The target was the IS66 family insertion sequence element accessory protein TnpB, from Steroidobacter.

Target sequence: MMRPGAEVAVYLCVAPVDGRKQAASLALLVEQSLGRNVFEPALYVFTTRRRDRVRILYWERNGLCLWSKRLEQQQFIWPRSAPGETVTMNGRTLNALLDGFDVFSQGHRELEIRRVG

Starting nanobody, numbered sequentially along the chain: QVQLQESGGGLVQAGGSLRLSCKASGIIFSLYSMTWYRQAPGKERELVALINKEGRTITVDSVKGRFTISRDNVQNTVYLEMNNLKPEDTAVYYCNAKRRKYGLRYWGQGTQVTVSS

Here is the predicted structure of the unmutated complex.
């Protein structure tokens, strides 16, 4: 995946996750902690504590895919941490986040915060 | 009263096999995702494998190809077939039941698996 399509469903995990977790462990986190079906078409977005890395997990036909981007000198702008919370957005907003923009303080209408207990 | 009862643990030599079972009562089993966790002494509990209510499975890389999770919704039982066991698989194995969108989560008491060299 080079860049997501503008209308793709995106679920961003607010809490940082250990950067050493692999695709299967992240998929288990989606099912267990986020309460979502990882096998449905959507992108699941994670960061590490340093917020210099984004990883995007998705199911594609017959396998789990994990896409990763690391900023060399800056950090991604991320919402404040709260366990179990997700932010819903589309691929357009995700692309802006991936470019280093602050998409959370600008009043984006596609954003939705969901808490899963 | 919800109960998850694990069984099938024990002592086995490296290269051996065990089959763990977890029988559930007091829940509508077919609506739950079932997960096996394990915890070695002095370590945090870790995810091993999940089977969701649709029957799709996720297995962590360290046991993929050796462990198989399955479920029987008639017997209200989830299984973990463990093959080619290694000393590093030594742990207490726990069964977990969770509904995807709700906070309803239940744990079993655990069953000890010990793999000798």
């Amino acid at each position: 995946m080079m860049r997501p399509g503008a209308e793709v469903a995106v679920y961003l995990c607010v809490a940082p996750v250990d950067g050493r977790k692999q695709a299967a462990s992240l998929a288990l986190l989606v099912e267990q902690s986020l309460g979502r079906n990882v096998f449905e078409p959507a992108l699941y977005v994670f960061t590490t504590r340093r917020r210099d890395r984004v990883r995007i997990l998705y199911w594609e036909r017959n396998g789990l895919c994990l896409w990763s981007k690391r900023l060399e000198q800056q950090q991604f702008i991320w919402p404040r941490s709260a366990p179990g919370e997700t932010v819903t957005m589309n691929g357009r907003t995700l692309n802006a986040l991936l470019d280093g923009f602050d998409v959370f303080s600008q009043g984006h209408r596609e954003l939705e915060i969901r808490r899963v207990g | 009263q919800v109960q998850l009862q694990e069984s099938g643990g024990g002592l086995v030599q490296a290269g051996g096999s065990l089959r763990l079972s977890c029988k559930a009562s007091g829940i509508i089993f077919s609506l739950y995702s079932m997960t096996w966790y394990r915890q070695a002494p002095g370590k945090e509990r870790e995810l091993v494998a999940l089977i969701n209510k649709e029957g799709r499975t996720i297995t962590v890389d360290s046991v993929k190809g050796r462990f198989t999770i399955s479920r029987d919704n008639v017997q209200n039982t989830v299984y973990l077939e463990m093959n080619n066991l290694k000393p590093e698989d030594t742990a207490v194995y726990y069964c977990n039941a969770k509904r995807r969108k709700y906070g309803l989560r239940y744990w079993g008491q655990g069953t000890q698996v010990t793999v000798s060299s």

All structures and binding outcomes here were computed predictions, not measurements.

The first mutant carried R100H in the binder's CDR3, where R100 had formed a salt bridge with target E31 and lain against G35, R36 and N37. The replacement was predicted to diminish binding. The histidine variant could not be placed reliably on the target. Histidine is shorter than arginine and mostly uncharged, so it probably could not sustain the salt bridge.

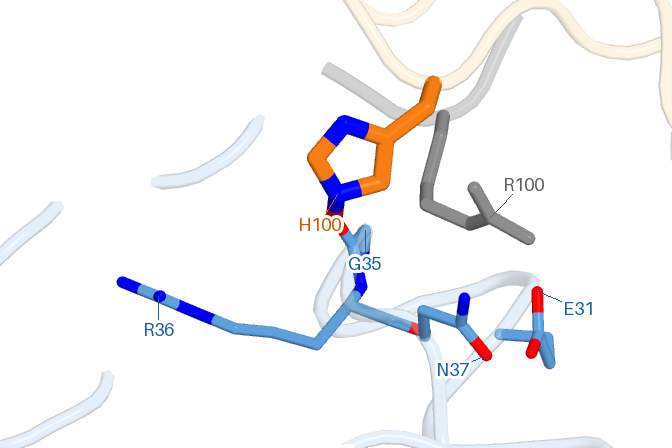
R100H with target E31, G35, R36 and N37, showing the old side chain in gray, the new one in orange and target residues in blue. These views use one predicted model apiece and draw its polar contacts as dashes; the text goes by what most predictions agree on, which may be fewer bonds.

E54N replaced a CDR2 glutamate that had only grazed target N37. Benchmarked against the running best, still the starting design, this mutant ranked far lower for predicted binding. Its position on the target was uncertain. The replacement removed a negative charge and shortened the side chain, but so faint an original contact did not explain the loss.

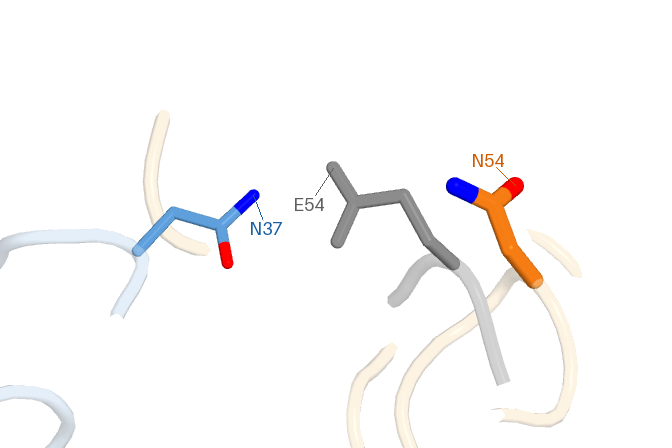
E54N with target N37.

In the binder's CDR1, S33V replaced a serine that had brushed target E31. The variant showed better predicted binding and became the running best. Valine made light contact with both E31 and Q32 of the target. Those polar residues have nonpolar stems, which a small hydrophobic side chain may have covered better than serine did.

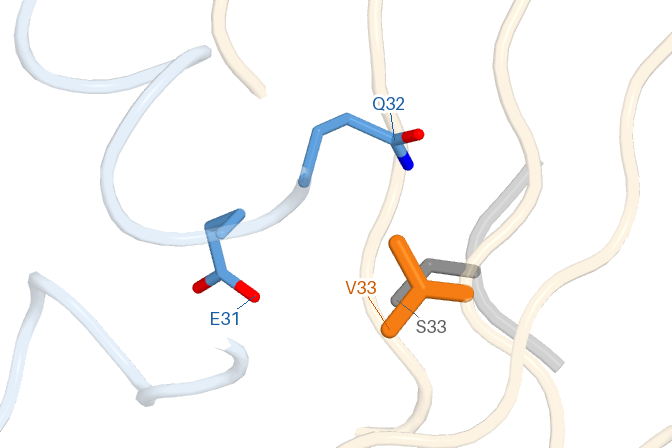
Binder S33V with target E31 and Q32.

The next mutant combined I58E with R100H. In CDR2, I58 had rested on target A24, A27, L28 and F39, while R100 had paired with target E31. According to the prediction, the pair made the binder far worse at holding the target. No dependable complex emerged. Burying a carboxylate on a hydrophobic patch is usually costly, though its effect could not be separated from the loss of the arginine.

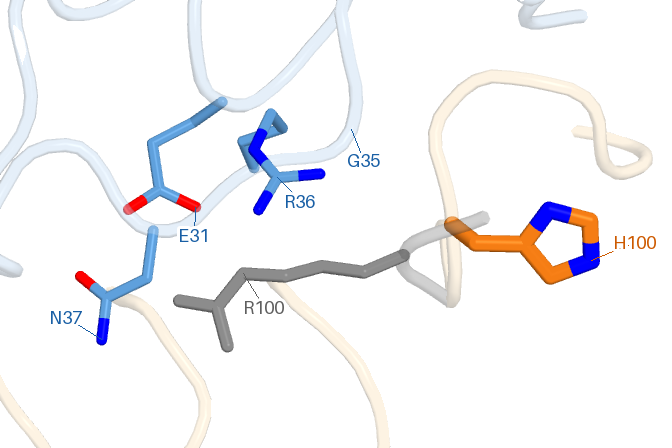
R100H, with the variant laid onto the earlier design's pose, beside target E31, G35, R36 and N37.

T59W and R100N were tried together, replacing a CDR2 threonine at the fringe of target A24 and the arginine that reached target E31. With them, the binder appeared in the prediction to bind far less tightly. Its docking was unresolved. Asparagine cannot form a salt bridge, and tryptophan may have been too bulky, but either could have been responsible.

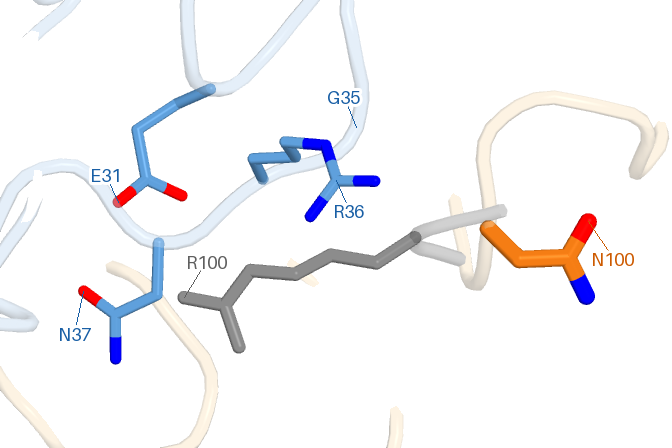
R100N with target E31, G35, R36 and N37.

R100H was then made alone on the V33 background, where the arginine still met target E31 and the G35 to N37 loop. Against the running best, it was predicted to leave a far poorer binder. H100 only skimmed target G35, the salt bridge was gone, and binder L50 lost its contact with target Q32. In this pose, the arginine's charge and reach seemed important.

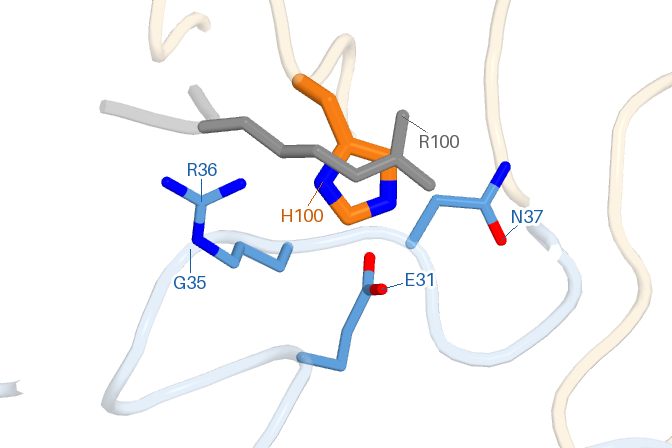
R100H with target E31, G35, R36 and N37.

Another mutant joined R56T in CDR2 with N96G in CDR3. R56 had leaned on target F39, and N96 had lightly touched target Q32. Modelled binding was greatly diminished. The prediction gave no trustworthy arrangement of the chains. Threonine may have been too short to cover the phenyl ring, and glycine may have loosened the base of CDR3, but neither was tested alone.

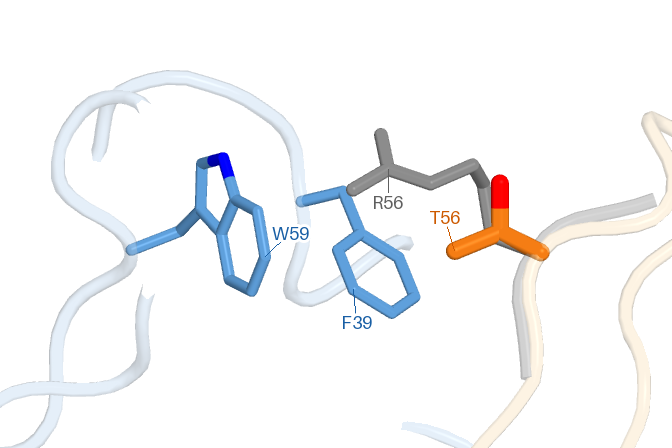
R56T, with the variant laid onto the earlier design's pose, beside target F39 and W59.

T57N changed a CDR2 residue with only a glancing contact to target F39. This mutant ranked about equally with the running best for predicted binding and was not kept. Asparagine made the same marginal contact, suggesting that one small polar residue served as well as another there.

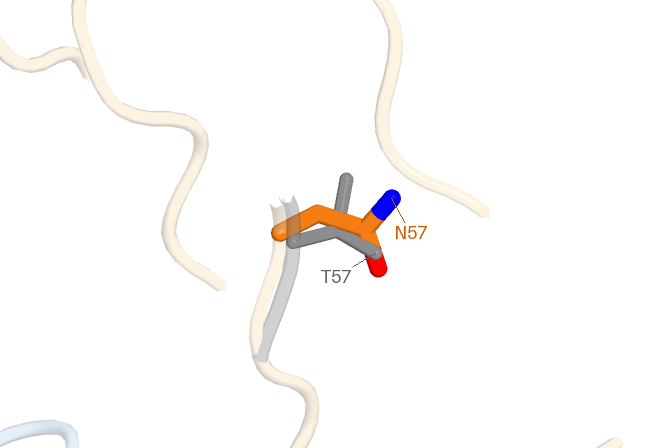
T57N, with no target residue close enough to be drawn.

L50Y was paired with R100H. In CDR2, L50 had sat against target L28, E31 and Q32, and R100 had supplied the salt bridge to E31. The variant showed better predicted binding, and both replacements entered the running best.

The binder shifted on the target. Y50 lay along target A27, L28 and E31, while H100 just brushed Q32. Binder V33, L47 and N52 gained packing against target Q32, A24 and E31, respectively. In exchange, binder Y37 lost its hydrogen bond to target Q32, and I58 left target A27 and L28. Because R100H alone had fared badly on the same background, the tyrosine evidently made the difference. Its broad ring probably seated the binder on the target helix in a way that no longer needed the salt bridge. Whether histidine itself helped remained unknown.

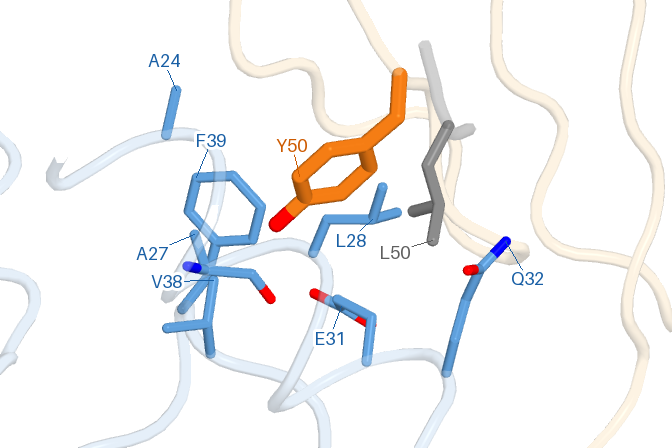
L50Y with target A24, A27, L28, E31, Q32, V38 and F39.

R56V and K101S came next. R56 had covered target F39. In CDR3, K101 had touched target S33 and V116, hydrogen-bonded to the V116 backbone, and bonded backbone to backbone with target Q32. According to the prediction, this mutant was far worse at holding the target. It had no well-defined binding position. Both replacements shortened a long, positively charged side chain, so lost reach or charge at either site was a plausible cause.

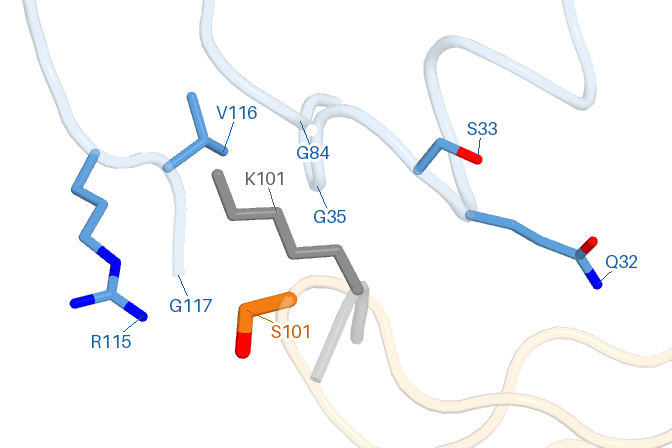
K101S, with the variant laid onto the earlier design's pose, beside target Q32, S33, G35, G84, R115, V116 and G117.

R56F alone put an aromatic ring where the arginine had met target F39. With it, the binder appeared to bind far less tightly in the model. The complex could not be predicted with confidence. Pairing phenyl rings can look attractive, but arginine offers flexibility, hydrogen bonding and a charged group that can interact with a ring face. Some of those properties apparently mattered more than hydrophobicity.

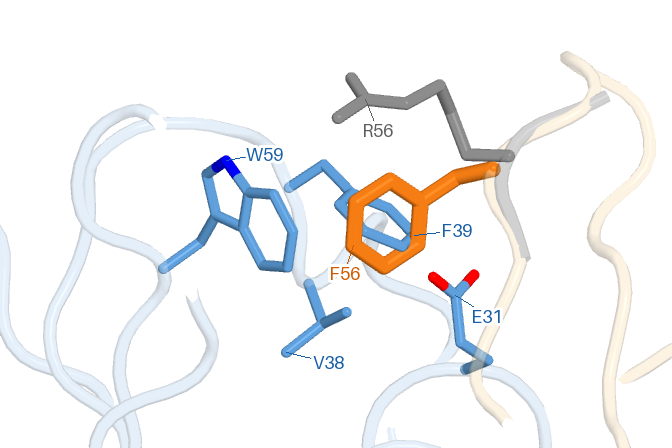
R56F, with the variant laid onto the earlier design's pose, beside target E31, V38, F39 and W59.

G103K added a side chain at a CDR3 position that had made no persistent contact with the target. It was predicted to leave an essentially unchanged binder and was not carried forward. The lysine found no lasting partner either. Binder H100 gained contact with target G35, while K101 lost its backbone bond to target Q32 and its packing with S33 and V116. The loop seemed able to rearrange at little net cost.

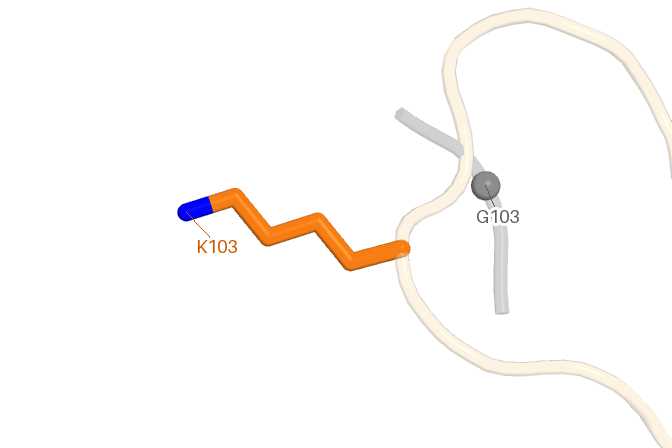
G103K, with the old binder laid onto the new pose and no target residue close enough to be drawn.

Y102I replaced a CDR3 tyrosine that had rested on V116 and G117 at the target's C terminus. Predicted binding was practically unaffected, and the running best stood. Isoleucine did not engage the target consistently, and H100 and K101 gained and lost the same contacts as with G103K. The tyrosine's hold on the target's tail had probably contributed little.

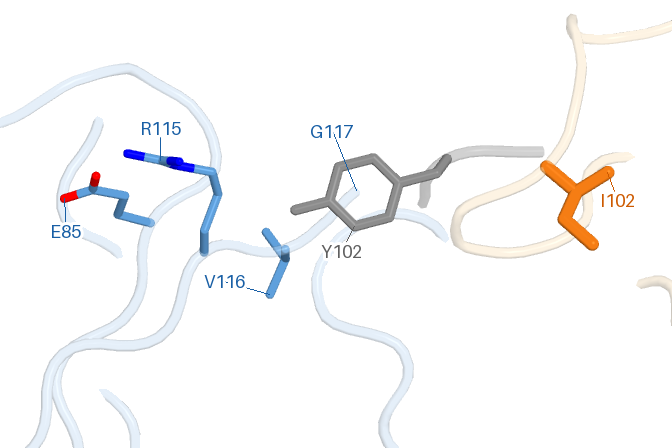
Y102I with target E85, R115, V116 and G117.

Y102N put a small polar residue in place of that same ring beside target V116 and G117. Benchmarked against the running best, it ranked about equally for predicted binding and was set aside. Asparagine also lacked a stable contact. With both hydrophobic and polar replacements tolerated, this position looked dispensable for binding.

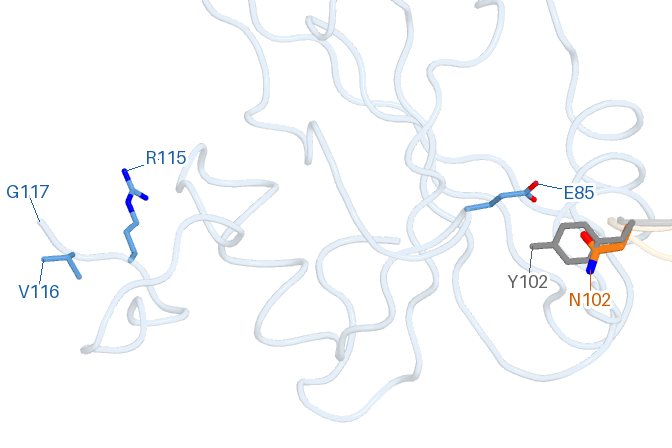
Y102N with target E85, R115, V116 and G117.

K98Y changed a CDR3 lysine that had lain against target Q32. The variant showed better predicted binding and became the running best. Y98 kept that contact, and the gains came nearby: binder H100 now hydrogen-bonded to the backbone of target Q32 and S33 and pressed against L34. Binder V33 lost its packing with target Q32, and K101 gave up its backbone bond to Q32 and its contact with target S33. The stiffer ring may have organized CDR3 so that histidine could reach the end of the target helix, where backbone carbonyls are typically free to accept hydrogen bonds.

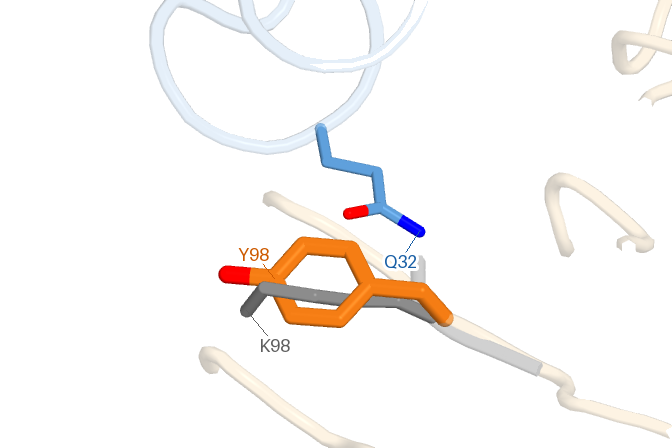
K98Y with target Q32.

R56F was then combined with T57I. R56 had rested against target F39, which T57 had only grazed. According to the prediction, the pair made the binder far worse at holding the target. Yet F56 still lay against F39 and I57 still brushed it, so the contacts did not explain the drop. The result agreed with the earlier R56F mutant, although a contribution from T57I could not be excluded.

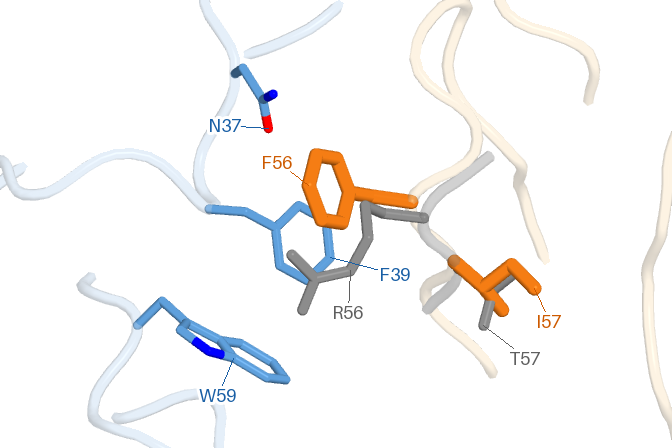
R56F and T57I with target N37, F39 and W59.

N52M and R56V altered CDR2 together. N52 had hydrogen-bonded to target E31 and N37 while nestling against E31, and R56 had met target F39. With these replacements, the binder appeared to bind far less tightly in the prediction. No convincing pose was found. Methionine could not reproduce the amide's hydrogen bonds, and valine lacked arginine's length and polarity, so either or both may have done the damage.

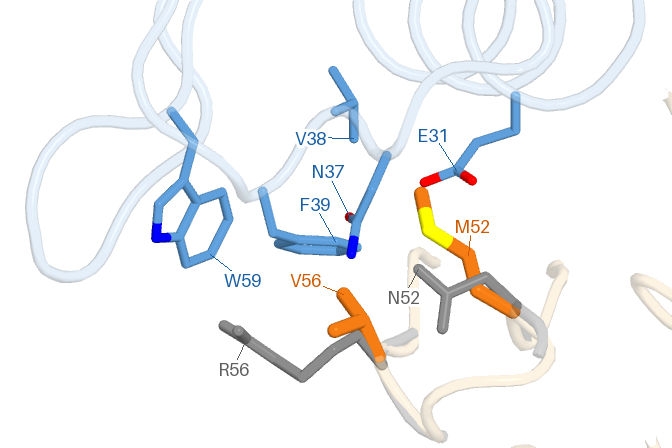
N52M and R56V, with the variant laid onto the earlier design's pose, beside target E31, N37, V38, F39 and W59.

V33L was combined with R56Q. Binder V33 had been in light contact with target L28 and E31, and R56 had lain over target F39. Against the running best, the pair was predicted to leave a roughly unchanged binder, and it was not adopted. L33 sat more fully against L28 and E31, while Q56 kept the F39 contact and hydrogen-bonded to target N37. Binder Y98 gained a bond to the target Q32 backbone. However, N52 lost its packing with E31 and its bond to N37, and H100 lost its bond to the target S33 backbone. Gains and losses may have cancelled. Glutamine's showing suggested that a long polar side chain could serve at position 56 without a charge, at least alongside L33.

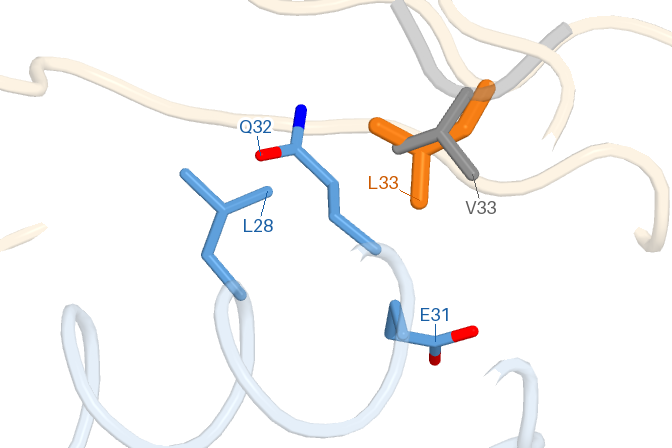
Binder V33L with target L28, E31 and Q32.

Y50K and N52K placed lysines in CDR2, where Y50 had covered target A27, L28 and E31, and N52 had bonded to target E31 and N37. Predicted binding was sharply diminished. The binder could not be positioned with any certainty. Although lysine might have paired with E31, that possibility apparently did not make up for losing the ring and the amide, whose separate shares were unknown.

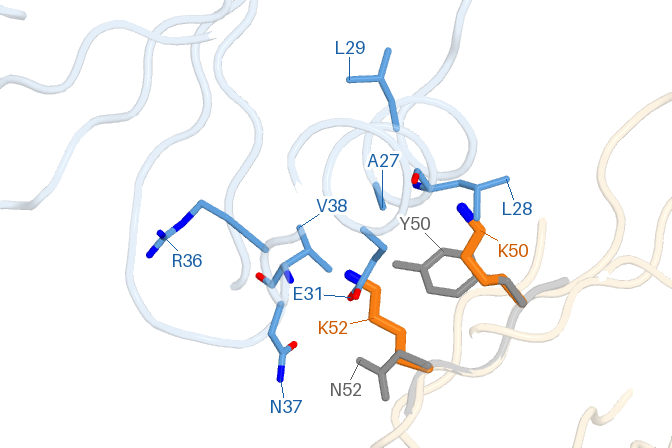
Y50K and N52K with target A27, L28, L29, E31, R36, N37 and V38.

The best design overall carried S33V, L50Y, K98Y and R100H. Its predicted binding was far better than that of the starting nanobody, and its interface was modelled with confidence.

Final sequence: QVQLQESGGGLVQAGGSLRLSCKASGIIFSLYVMTWYRQAPGKERELVAYINKEGRTITVDSVKGRFTISRDNVQNTVYLEMNNLKPEDTAVYYCNAYRHKYGLRYWGQGTQVTVSS

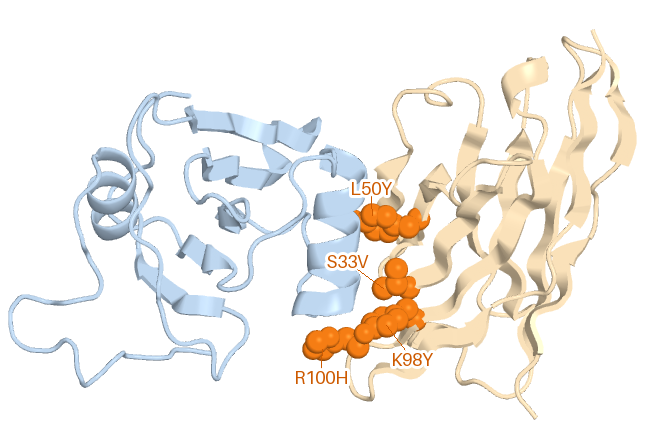
The whole final complex, with the target in pale blue, the binder in pale orange and the side chains that differ from the start as orange spheres.

The predictions favored a binder that covered the hydrophobic surface formed by target A24, A27, L28, F39 and L64. Framework L47, Y50 and I58 did this, with an aromatic ring favored at position 50. Beside them, the amide of N52 bonded to target E31 and N37, and position 56 did best with a long, flexible, polar side chain against target F39. A modest hydrophobic residue suited binder position 33. In CDR3, the predictions favored Y98 against target Q32, with H100 bonding to the backbone at the end of the helix. Positions 57, 102 and 103 tolerated the single replacements tried.

The predictions argued against phenylalanine at position 56, against E54N, and against removing R100 without Y50 in place. Less certainly, since the evidence came from paired replacements, they also disfavored a charge at 50 or 58, methionine or lysine at 52, and short branched side chains at 56.